# Side-chain preferences of a minibinder against a Mycolicibacterium hemerythrin domain-containing protein

A surface that mixes charged and nonpolar groups poses a chemical problem: a binder must cover the nonpolar parts without stranding polar groups away from water. The helical site on this hemerythrin domain-containing protein from Mycolicibacterium was such a surface. Target L64, Y65, L72, M106, A109, L115, P117 and A118 lay among H68, E75, E103, K110, D113, T121 and the side-chain-free G114.

Target sequence: MPLLRDYIAEHERAVDHGREAVRALDRGELDAARQLVAAMFEELRSHWQGEENGLFAVMHDDDLYAEHIDPLVAEHRELAAFLEVVDLSDPDDQKRLRAEIEELYMHIAKEEDGLFPAALTALDGADWDAAMAGWQAAHPGREMIR

Starting binder, 67 residues: SDEARKKAIELLQAFVRLIKRIGSMNKELAEYHYNLAKMILDQAKLTDEQRSKYSIILDNLAKKMAQ

A model of the two together, with the target as the first chain:
Amino acid sequence: MPLLRDYIAEHERAVDHGREAVRALDRGELDAARQLVAAMFEELRSHWQGEENGLFAVMHDDDLYAEHIDPLVAEHRELAAFLEVVDLSDPDDQKRLRAEIEELYMHIAKEEDGLFPAALTALDGADWDAAMAGWQAAHPGREMIR
Amino acid sequence: SDEARKKAIELLQAFVRLIKRIGSMNKELAEYHYNLAKMILDQAKLTDEQRSKYSIILDNLAKKMAQ
């Protein structure tokens, strides 16, 4: 399914940056870790916008799906708030980053194994068209995966 | 329709397998998928026999998660 492949690719890139950031921390390479966290956050910002204005917006019109989407958006906000102020020279922030990466794995599993499959059964073509437009607005100039 | 019903059953089967695989390793994750499975069961236009079957399966999974 178009769009879902783009979300999944965005997840993969963000997780790859996060994983490499943790590896850089393990080696004591703080500048490398900072760059990788910044890259992860940049990818996540546009990704979240594409989800929240795309698929999530379309599904949220159904009050039953809203109960499953609102917690995911809250998780977006929590991670964003931390990444906005993270200081990797602080050992507590390093520990929290590791925990937030584990939470990100679980967050992605809720989407890829739960919400996305549910969307495939719930949405029609007009719904997918609206979701794709929301994604495209968050990623100007980018081509959707065929 | 028969195709929508078949898709809903395939999805329920996938969620049941997933929740069993997660088990007690991650209660929050298992509960998220359980709650979605319950919503799908309630919304899908299943036969009475199909609805009863998956209702029992999900109830048993809920009991295991509550332990």
């Amino acid at each position: 399914m178009p769009l879902l492949r783009d979300y999944i690719a965005e997840h993969e890139r963000a997780v790859d940056h996060g994983r490499e950031a943790v590896r850089a921390l393990d080696r004591g390479e703080l500048d490398a870790a900072r760059q990788l966290v910044a890259a992860m956050f940049e990818e996540l910002r546009s990704h979240w916008q594409g989800e929240e204005n795309g698929l999530f917006a379309v599904m949220h019109d159904d009050d039953l799906y809203a109960e499953h989407i609102d917690p995911l958006v809250a998780e977006h906000r929590e991670l964003a708030a931390f990444l906005e102020v993270v200081d990797l020279s602080d050992p507590d922030d390093q520990k929290r980053l590791r925990a937030e990466i584990e939470e990100l794995y679980m967050h992605i599993a809720k989407e890829e194994d739960g919400l996305f499959p549910a969307a495939l059964t719930a949405l029609d073509g007009a719904d997918w068209d609206a979701a794709m437009a929301g994604w495209q607005a968050a990623h100007p100039g980018r081509e959707m995966i065929r | 329709s028969d195709e929508a019903r078949k898709k809903a059953i395939e999805l329920l089967q996938a969620f049941v397998r997933l929740i069993k695989r997660i088990g007690s390793m991650n209660k929050e994750l298992a509960e998220y998928h359980y709650n979605l499975a319950k919503m799908i069961l309630d919304q899908a236009k299943l036969t009475d026999e199909q609805r009863s079957k998956y209702s029992i399966i999900l109830d048993n999974l809920a009991k295991k998660m509550a332990q």

All structures were modeled, and every verdict on binding was a prediction drawn from them, not a measurement.

Initially, binder helix 1 placed L11, F15 and L18 against target P117, G114 and D113, respectively. Helix 2 contributed E28, L29, Y32, H33, L36, M39 and Q43, running from target M106 to L64. Each mutant was made from, and compared with, the best design so far, called the incumbent.

## 1. Y32->F

Y32->F ranked about level with the incumbent and was not kept. On binder helix 2, tyrosine had touched target H68, L72 and K110 and hydrogen-bonded to the H68 backbone. Phenylalanine, lacking the hydroxyl, lost both interactions with H68 but retained the other two. The ring therefore seemed to matter more than the hydrogen bond.

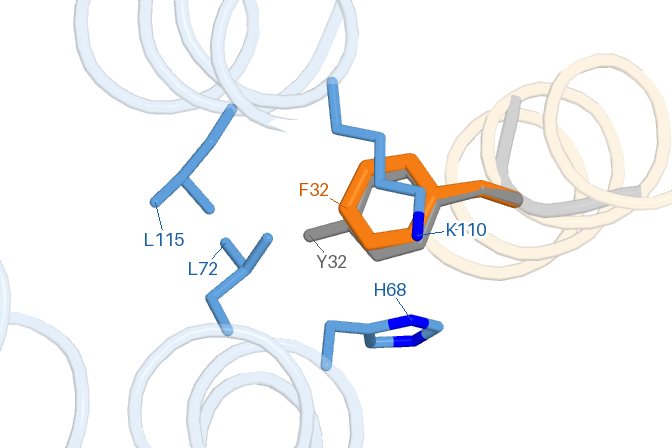
Y32->F beside target H68, L72, K110 and L115, with the old side chain gray, the new one orange and target residues blue. Here and below, any dashes link polar atoms that lie close in one sampled model; some don't hold up in repeat predictions, and the text doesn't count them.

## 2. L18->H

L18->H was a poorer predicted binder. Both side chains reached from helix 1 to target D113, so the contacts did not explain the decline. Histidine made no hydrogen bond to the aspartate and may have added polarity without compensation.

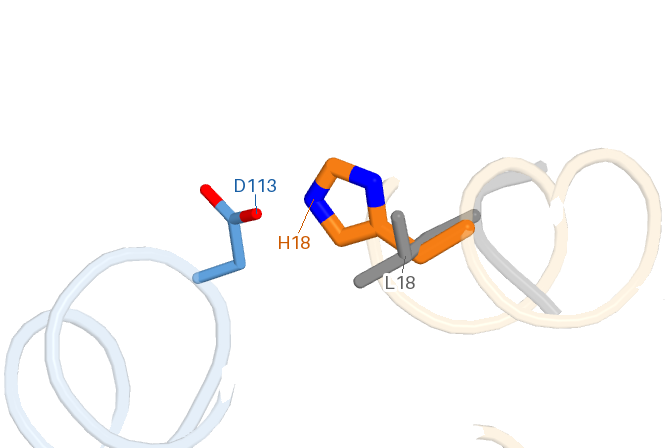
L18->H next to target D113.

## 3. Y32->P

Y32->P ranked far worse, and no reliable binding arrangement emerged. Proline removed the aromatic ring that had met target H68, L72 and K110. Lacking a backbone NH, it may also have distorted helix 2.

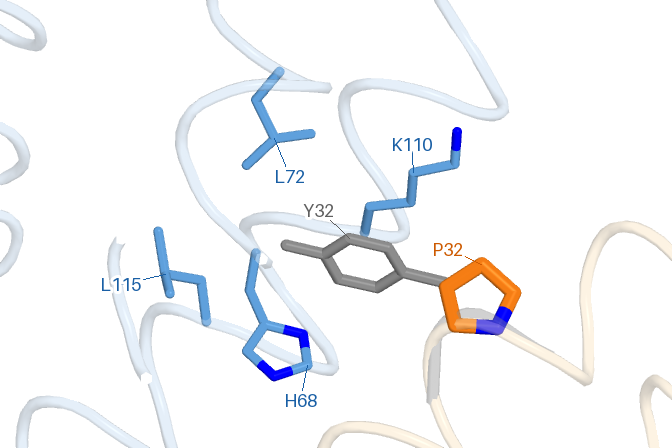
Y32->P overlaid on the incumbent's pose, with target H68, L72, K110 and L115.

## 4. L29->M

The calculation strongly disfavored L29->M, which could not be placed on the target with confidence. The helix 2 leucine had rested against target M106, A109 and K110. Methionine is also nonpolar but longer and unbranched, suggesting that hydrophobicity alone was insufficient here.

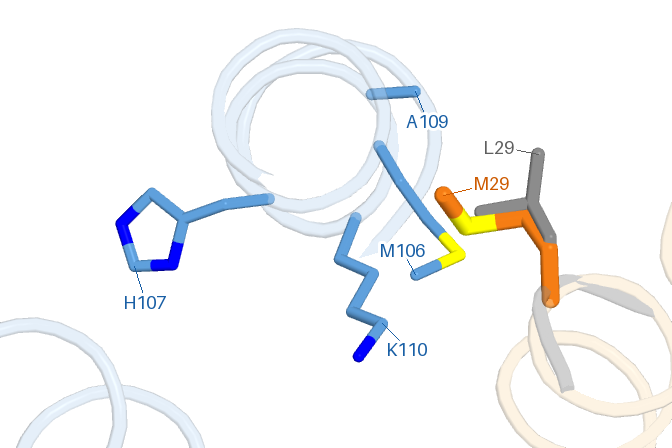
L29->M overlaid on the incumbent's pose, with target M106, H107, A109 and K110.

## 5. L29->K

L29->K was expected to be a much weaker binder, with an uncertain pose. Lysine brought a positive charge to a site bordered by target M106, A109 and the like-charged K110. Because neutral methionine had also fared badly, loss of leucine's compact, branched shape was the more plausible common cause.

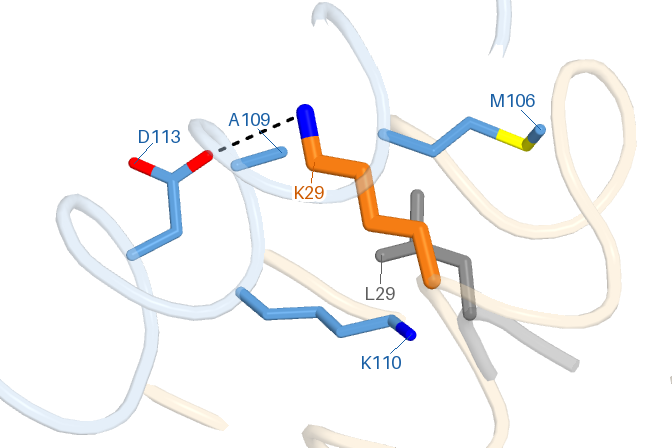
L29->K among target M106, A109, K110 and D113.

## 6. M39->Q

M39->Q was predicted to diminish binding. Methionine on helix 2 had covered target L64, Y65 and H68. Glutamine kept L64 and H68 and added a hydrogen bond to the L64 backbone, but lost Y65, which binder L36 now touched. The new bond apparently did not repay the cost of putting an amide on a largely nonpolar patch.

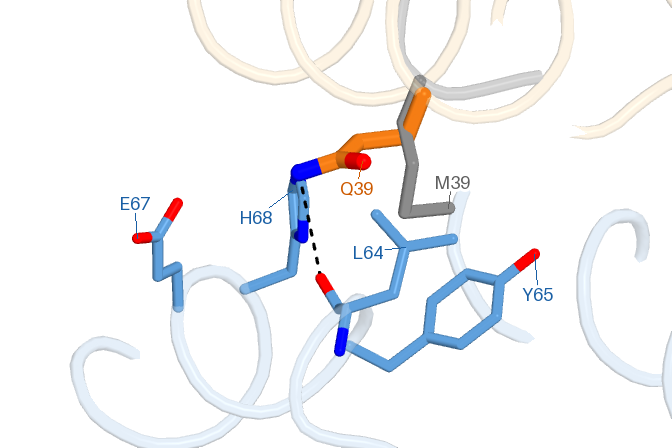
M39->Q near target L64, Y65, E67 and H68.

## 7. N26->Y

N26->Y ranked far below the incumbent. This loop asparagine had only grazed target M106, whereas tyrosine lay against it. Binder L11 gained target A118, while binder E28 lost M106. The ring may have disturbed the loop preceding helix 2, since asparagine accommodates turn geometries that tyrosine adopts less readily.

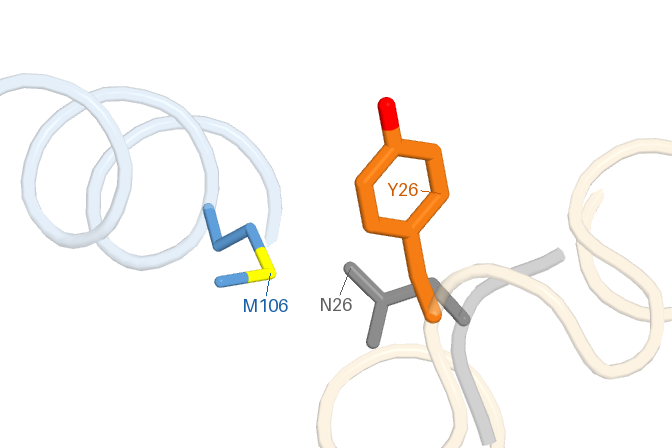
N26->Y beside target M106.

## 8. H33->M

H33->M was disfavored by the calculation. Histidine on helix 2 had contacted target K110 and D113. Methionine touched D113 and G114 instead, and binder L29 lost target M106. A flexible, nonpolar chain perhaps suited these charged neighbors less well than a compact, polar ring.

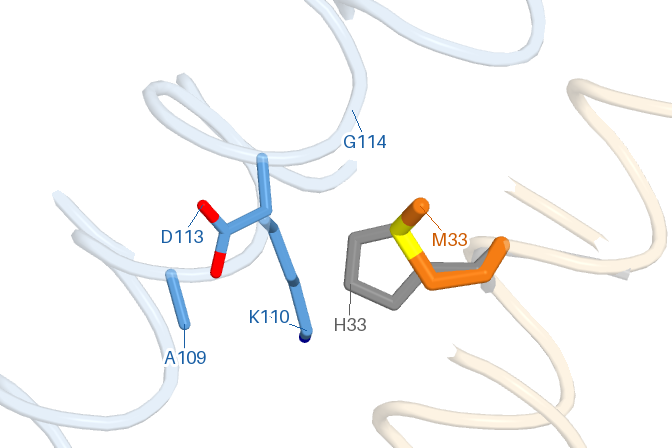
H33->M with target A109, K110, D113 and G114.

## 9. L36->Q

L36->Q was a far poorer predicted binder and yielded no dependable complex. Leucine, midway along helix 2, had fitted against target H68 and G114. Glycine lets a partner approach the backbone closely, and an amide enclosed there might shed water without finding replacement hydrogen bonds.

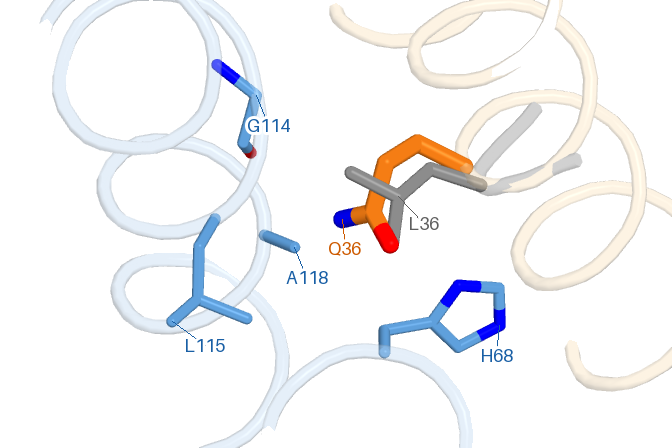
L36->Q overlaid on the incumbent's pose, with target H68, G114, L115 and A118.

## 10. F15->Y

F15->Y was predicted to boost binding and became the incumbent. The helix 1 phenylalanine had lain against target G114. Tyrosine preserved that contact and added a hydrogen bond to the G114 backbone. The gain probably came from supplying a partner for an accessible backbone group while leaving the aromatic packing intact.

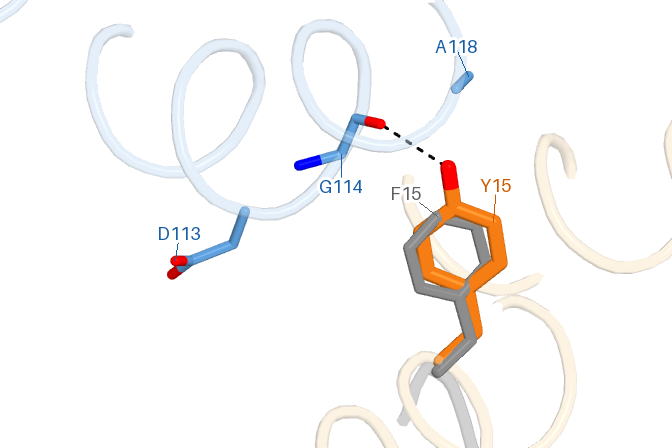
F15->Y near target D113, G114 and A118.

## 11. L18->I

L18->I ranked worse than the new incumbent, which carried Y15. Isoleucine still touched target D113, and binder R21 even gained a salt bridge to it, so the contacts offered no explanation. With histidine also disfavored, leucine's particular shape or its greater helix propensity may have mattered.

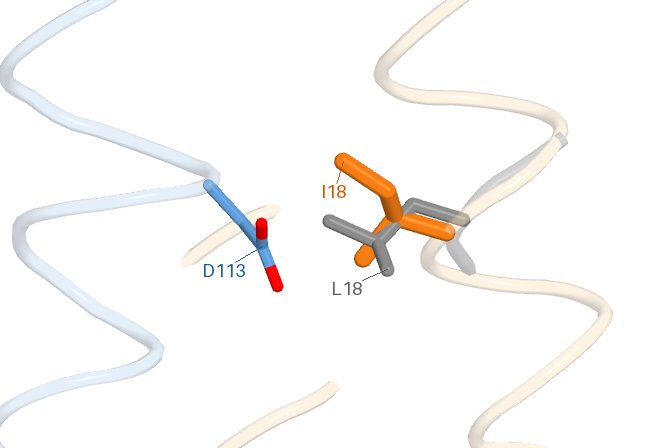
L18->I next to target D113.

## 12. N26->Y

With Y15 present, N26->Y was again expected to be a much weaker binder. Tyrosine once more turned a glancing contact with target M106 into a full one. Binder E28 gained contact with target K110, and binder H33 hydrogen-bonded to the target G114 backbone. These additions could not account for the drop, leaving loop strain as a possible cause in both backgrounds.

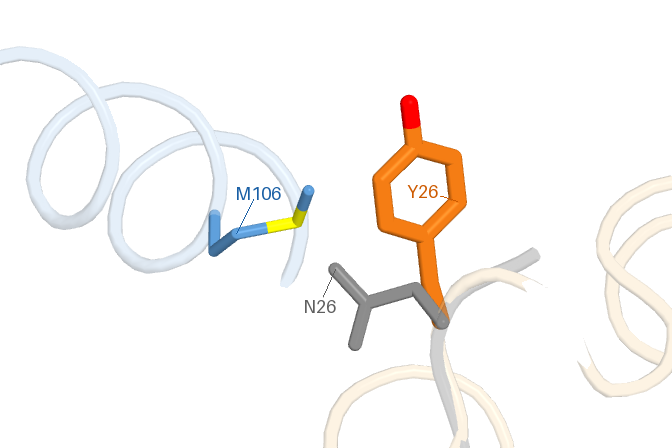
N26->Y in the Y15 background, beside target M106.

## 13. H33->R

H33->R ranked far worse, and its position on the target was unresolved. In this incumbent, histidine contacted only target D113. Arginine could in principle pair with that aspartate, but it is long and would also bring positive charge near target K110. Together with methionine, it suggested that extended side chains fitted this position poorly.

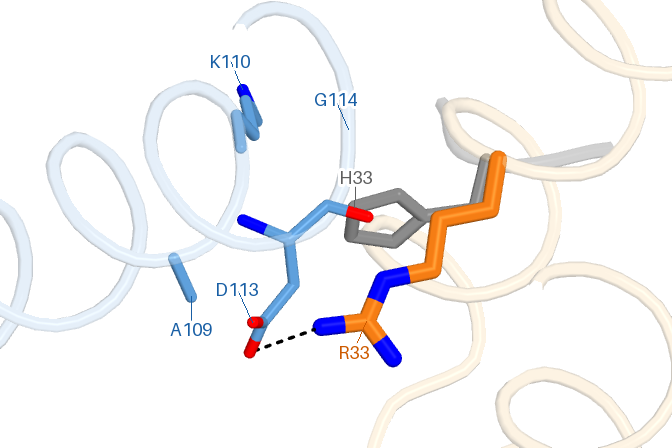
H33->R with target A109, K110, D113 and G114.

## 14. L36->N

L36->N was predicted to diminish binding sharply, with no trustworthy pose. Asparagine resembles leucine in outline, but would present a polar amide to target H68 and G114, and it is a weaker helix former. As with glutamine, loss of nonpolar packing was a likely cause.

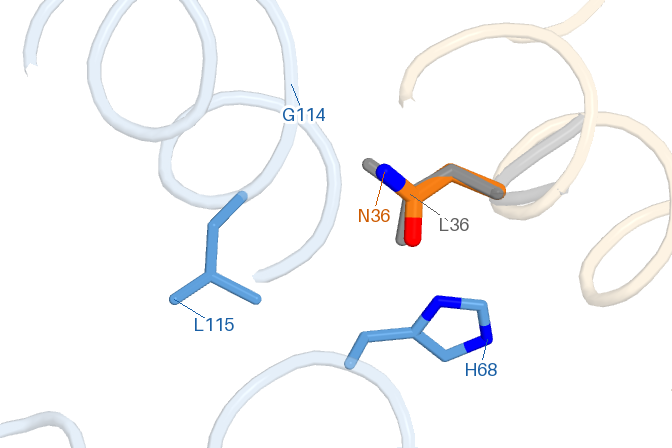
L36->N overlaid on the incumbent's pose, with target H68, G114 and L115.

## 15. Y32->H

Y32->H was heavily disfavored, and the modeled complex was unreliable. Tyrosine had spanned target H68, L72 and K110. Histidine, although aromatic, is smaller and more polar, and probably could not substitute for a six-membered carbon ring against L72 and the aliphatic stem of K110.

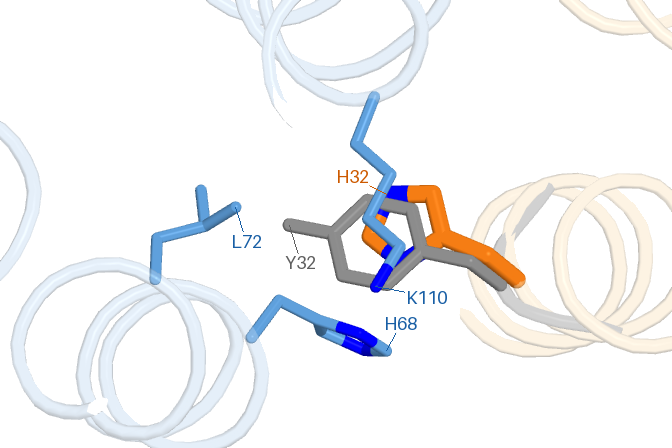
Y32->H among target H68, L72 and K110.

## 16. Y32->F

In the Y15 background, Y32->F was a better predicted binder and was carried forward. As in mutant 1, phenylalanine kept target L72 and K110 while giving up the H68 contact and backbone hydrogen bond. The hydroxyl may have cost as much to desolvate as it returned, or more. The contacts did not reveal why removing it helped only now, although the two backgrounds differed solely at binder position 15.

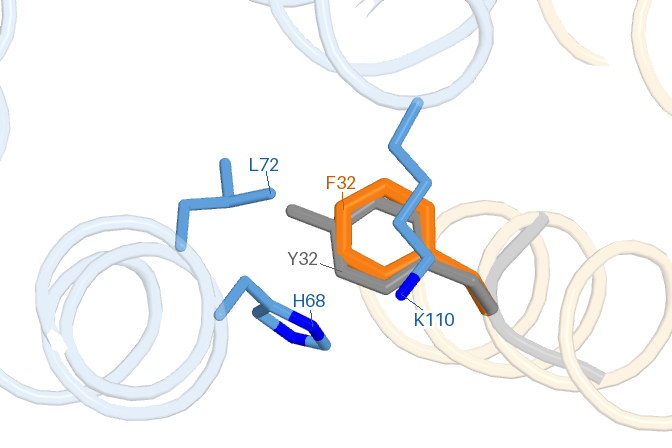
Y32->F in the Y15 background, with target H68, L72 and K110.

## 17. L36->V

L36->V ranked far below the incumbent, now carrying Y15 and F32, and no credible pose was found. Valine is nonpolar but shorter and branched close to the backbone, so it may not have bridged target H68 and G114. Taken with the two amides, this implied a need for both leucine's reach and its hydrophobicity.

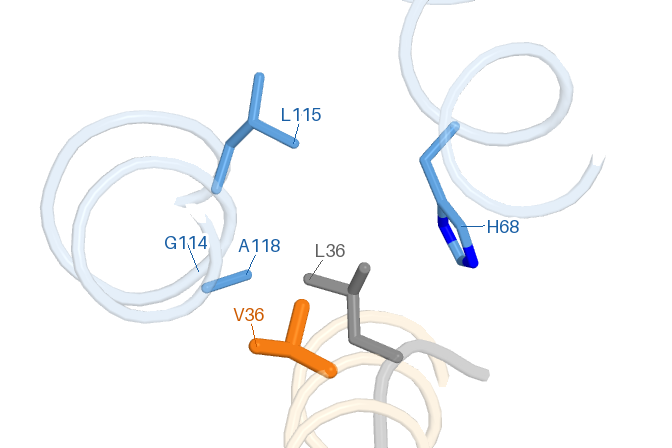
L36->V overlaid on the incumbent's pose, with target H68, G114, L115 and A118.

## 18. Q50->E

Q50->E left predicted binding essentially unchanged and was not retained. Neither residue at this helix 3 position made lasting contact with the target, so the added charge presumably faced solvent.

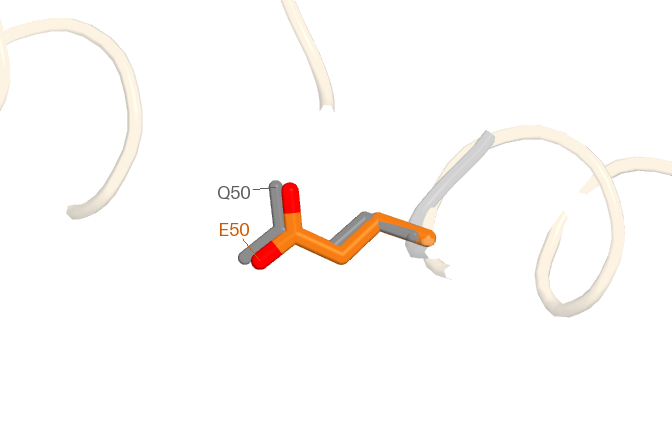
Q50->E, with no target residue close enough to be drawn.

## Best design and what the predictions favored

The best design was F15->Y/Y32->F. It ranked better than the start and had a confidently modeled interface.

Final sequence: SDEARKKAIELLQAYVRLIKRIGSMNKELAEFHYNLAKMILDQAKLTDEQRSKYSIILDNLAKKMAQ

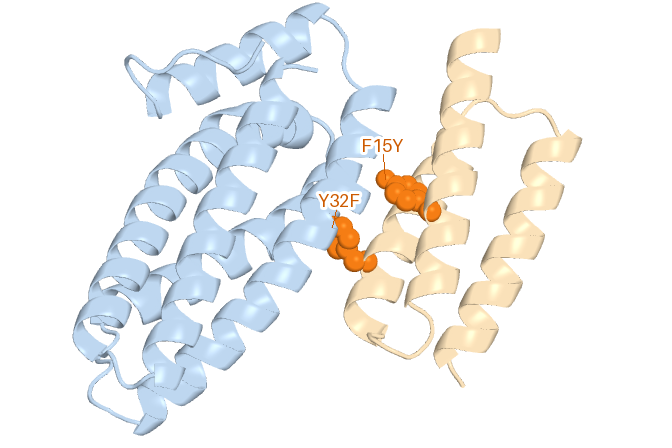
The whole final complex, with the target pale blue, the binder pale orange and the side chains that differ from the start as orange spheres.

The predictions favored leucine at binder position 29, against target M106 and A109, and at 36, against H68 and G114. Every replacement at either was severely disfavored, including nonpolar ones. Position 32 wanted a six-membered aromatic ring against target L72 and K110, with phenylalanine preferred once Y15 was present. Position 15 wanted tyrosine, which both covered target G114 and hydrogen-bonded to its backbone.

Around this core, the calculation preferred binder L18 and H33 beside target D113, and M39 on target L64 and Y65. Other contacts went untested: binder L11 on target P117, A118 and T121; binder Q43 on target L64; and binder E28, which touched target M106 and formed a salt bridge with K110 despite the nearby acids E75 and E103.

The predictions argued against amides at binder positions 36 and 39, long side chains at 29 and 33, proline or histidine at 32, and tyrosine in the loop at 26. Extra hydrogen bonds or salt bridges did not by themselves improve the ranking. The one favored addition, at position 15, preserved the packing already there.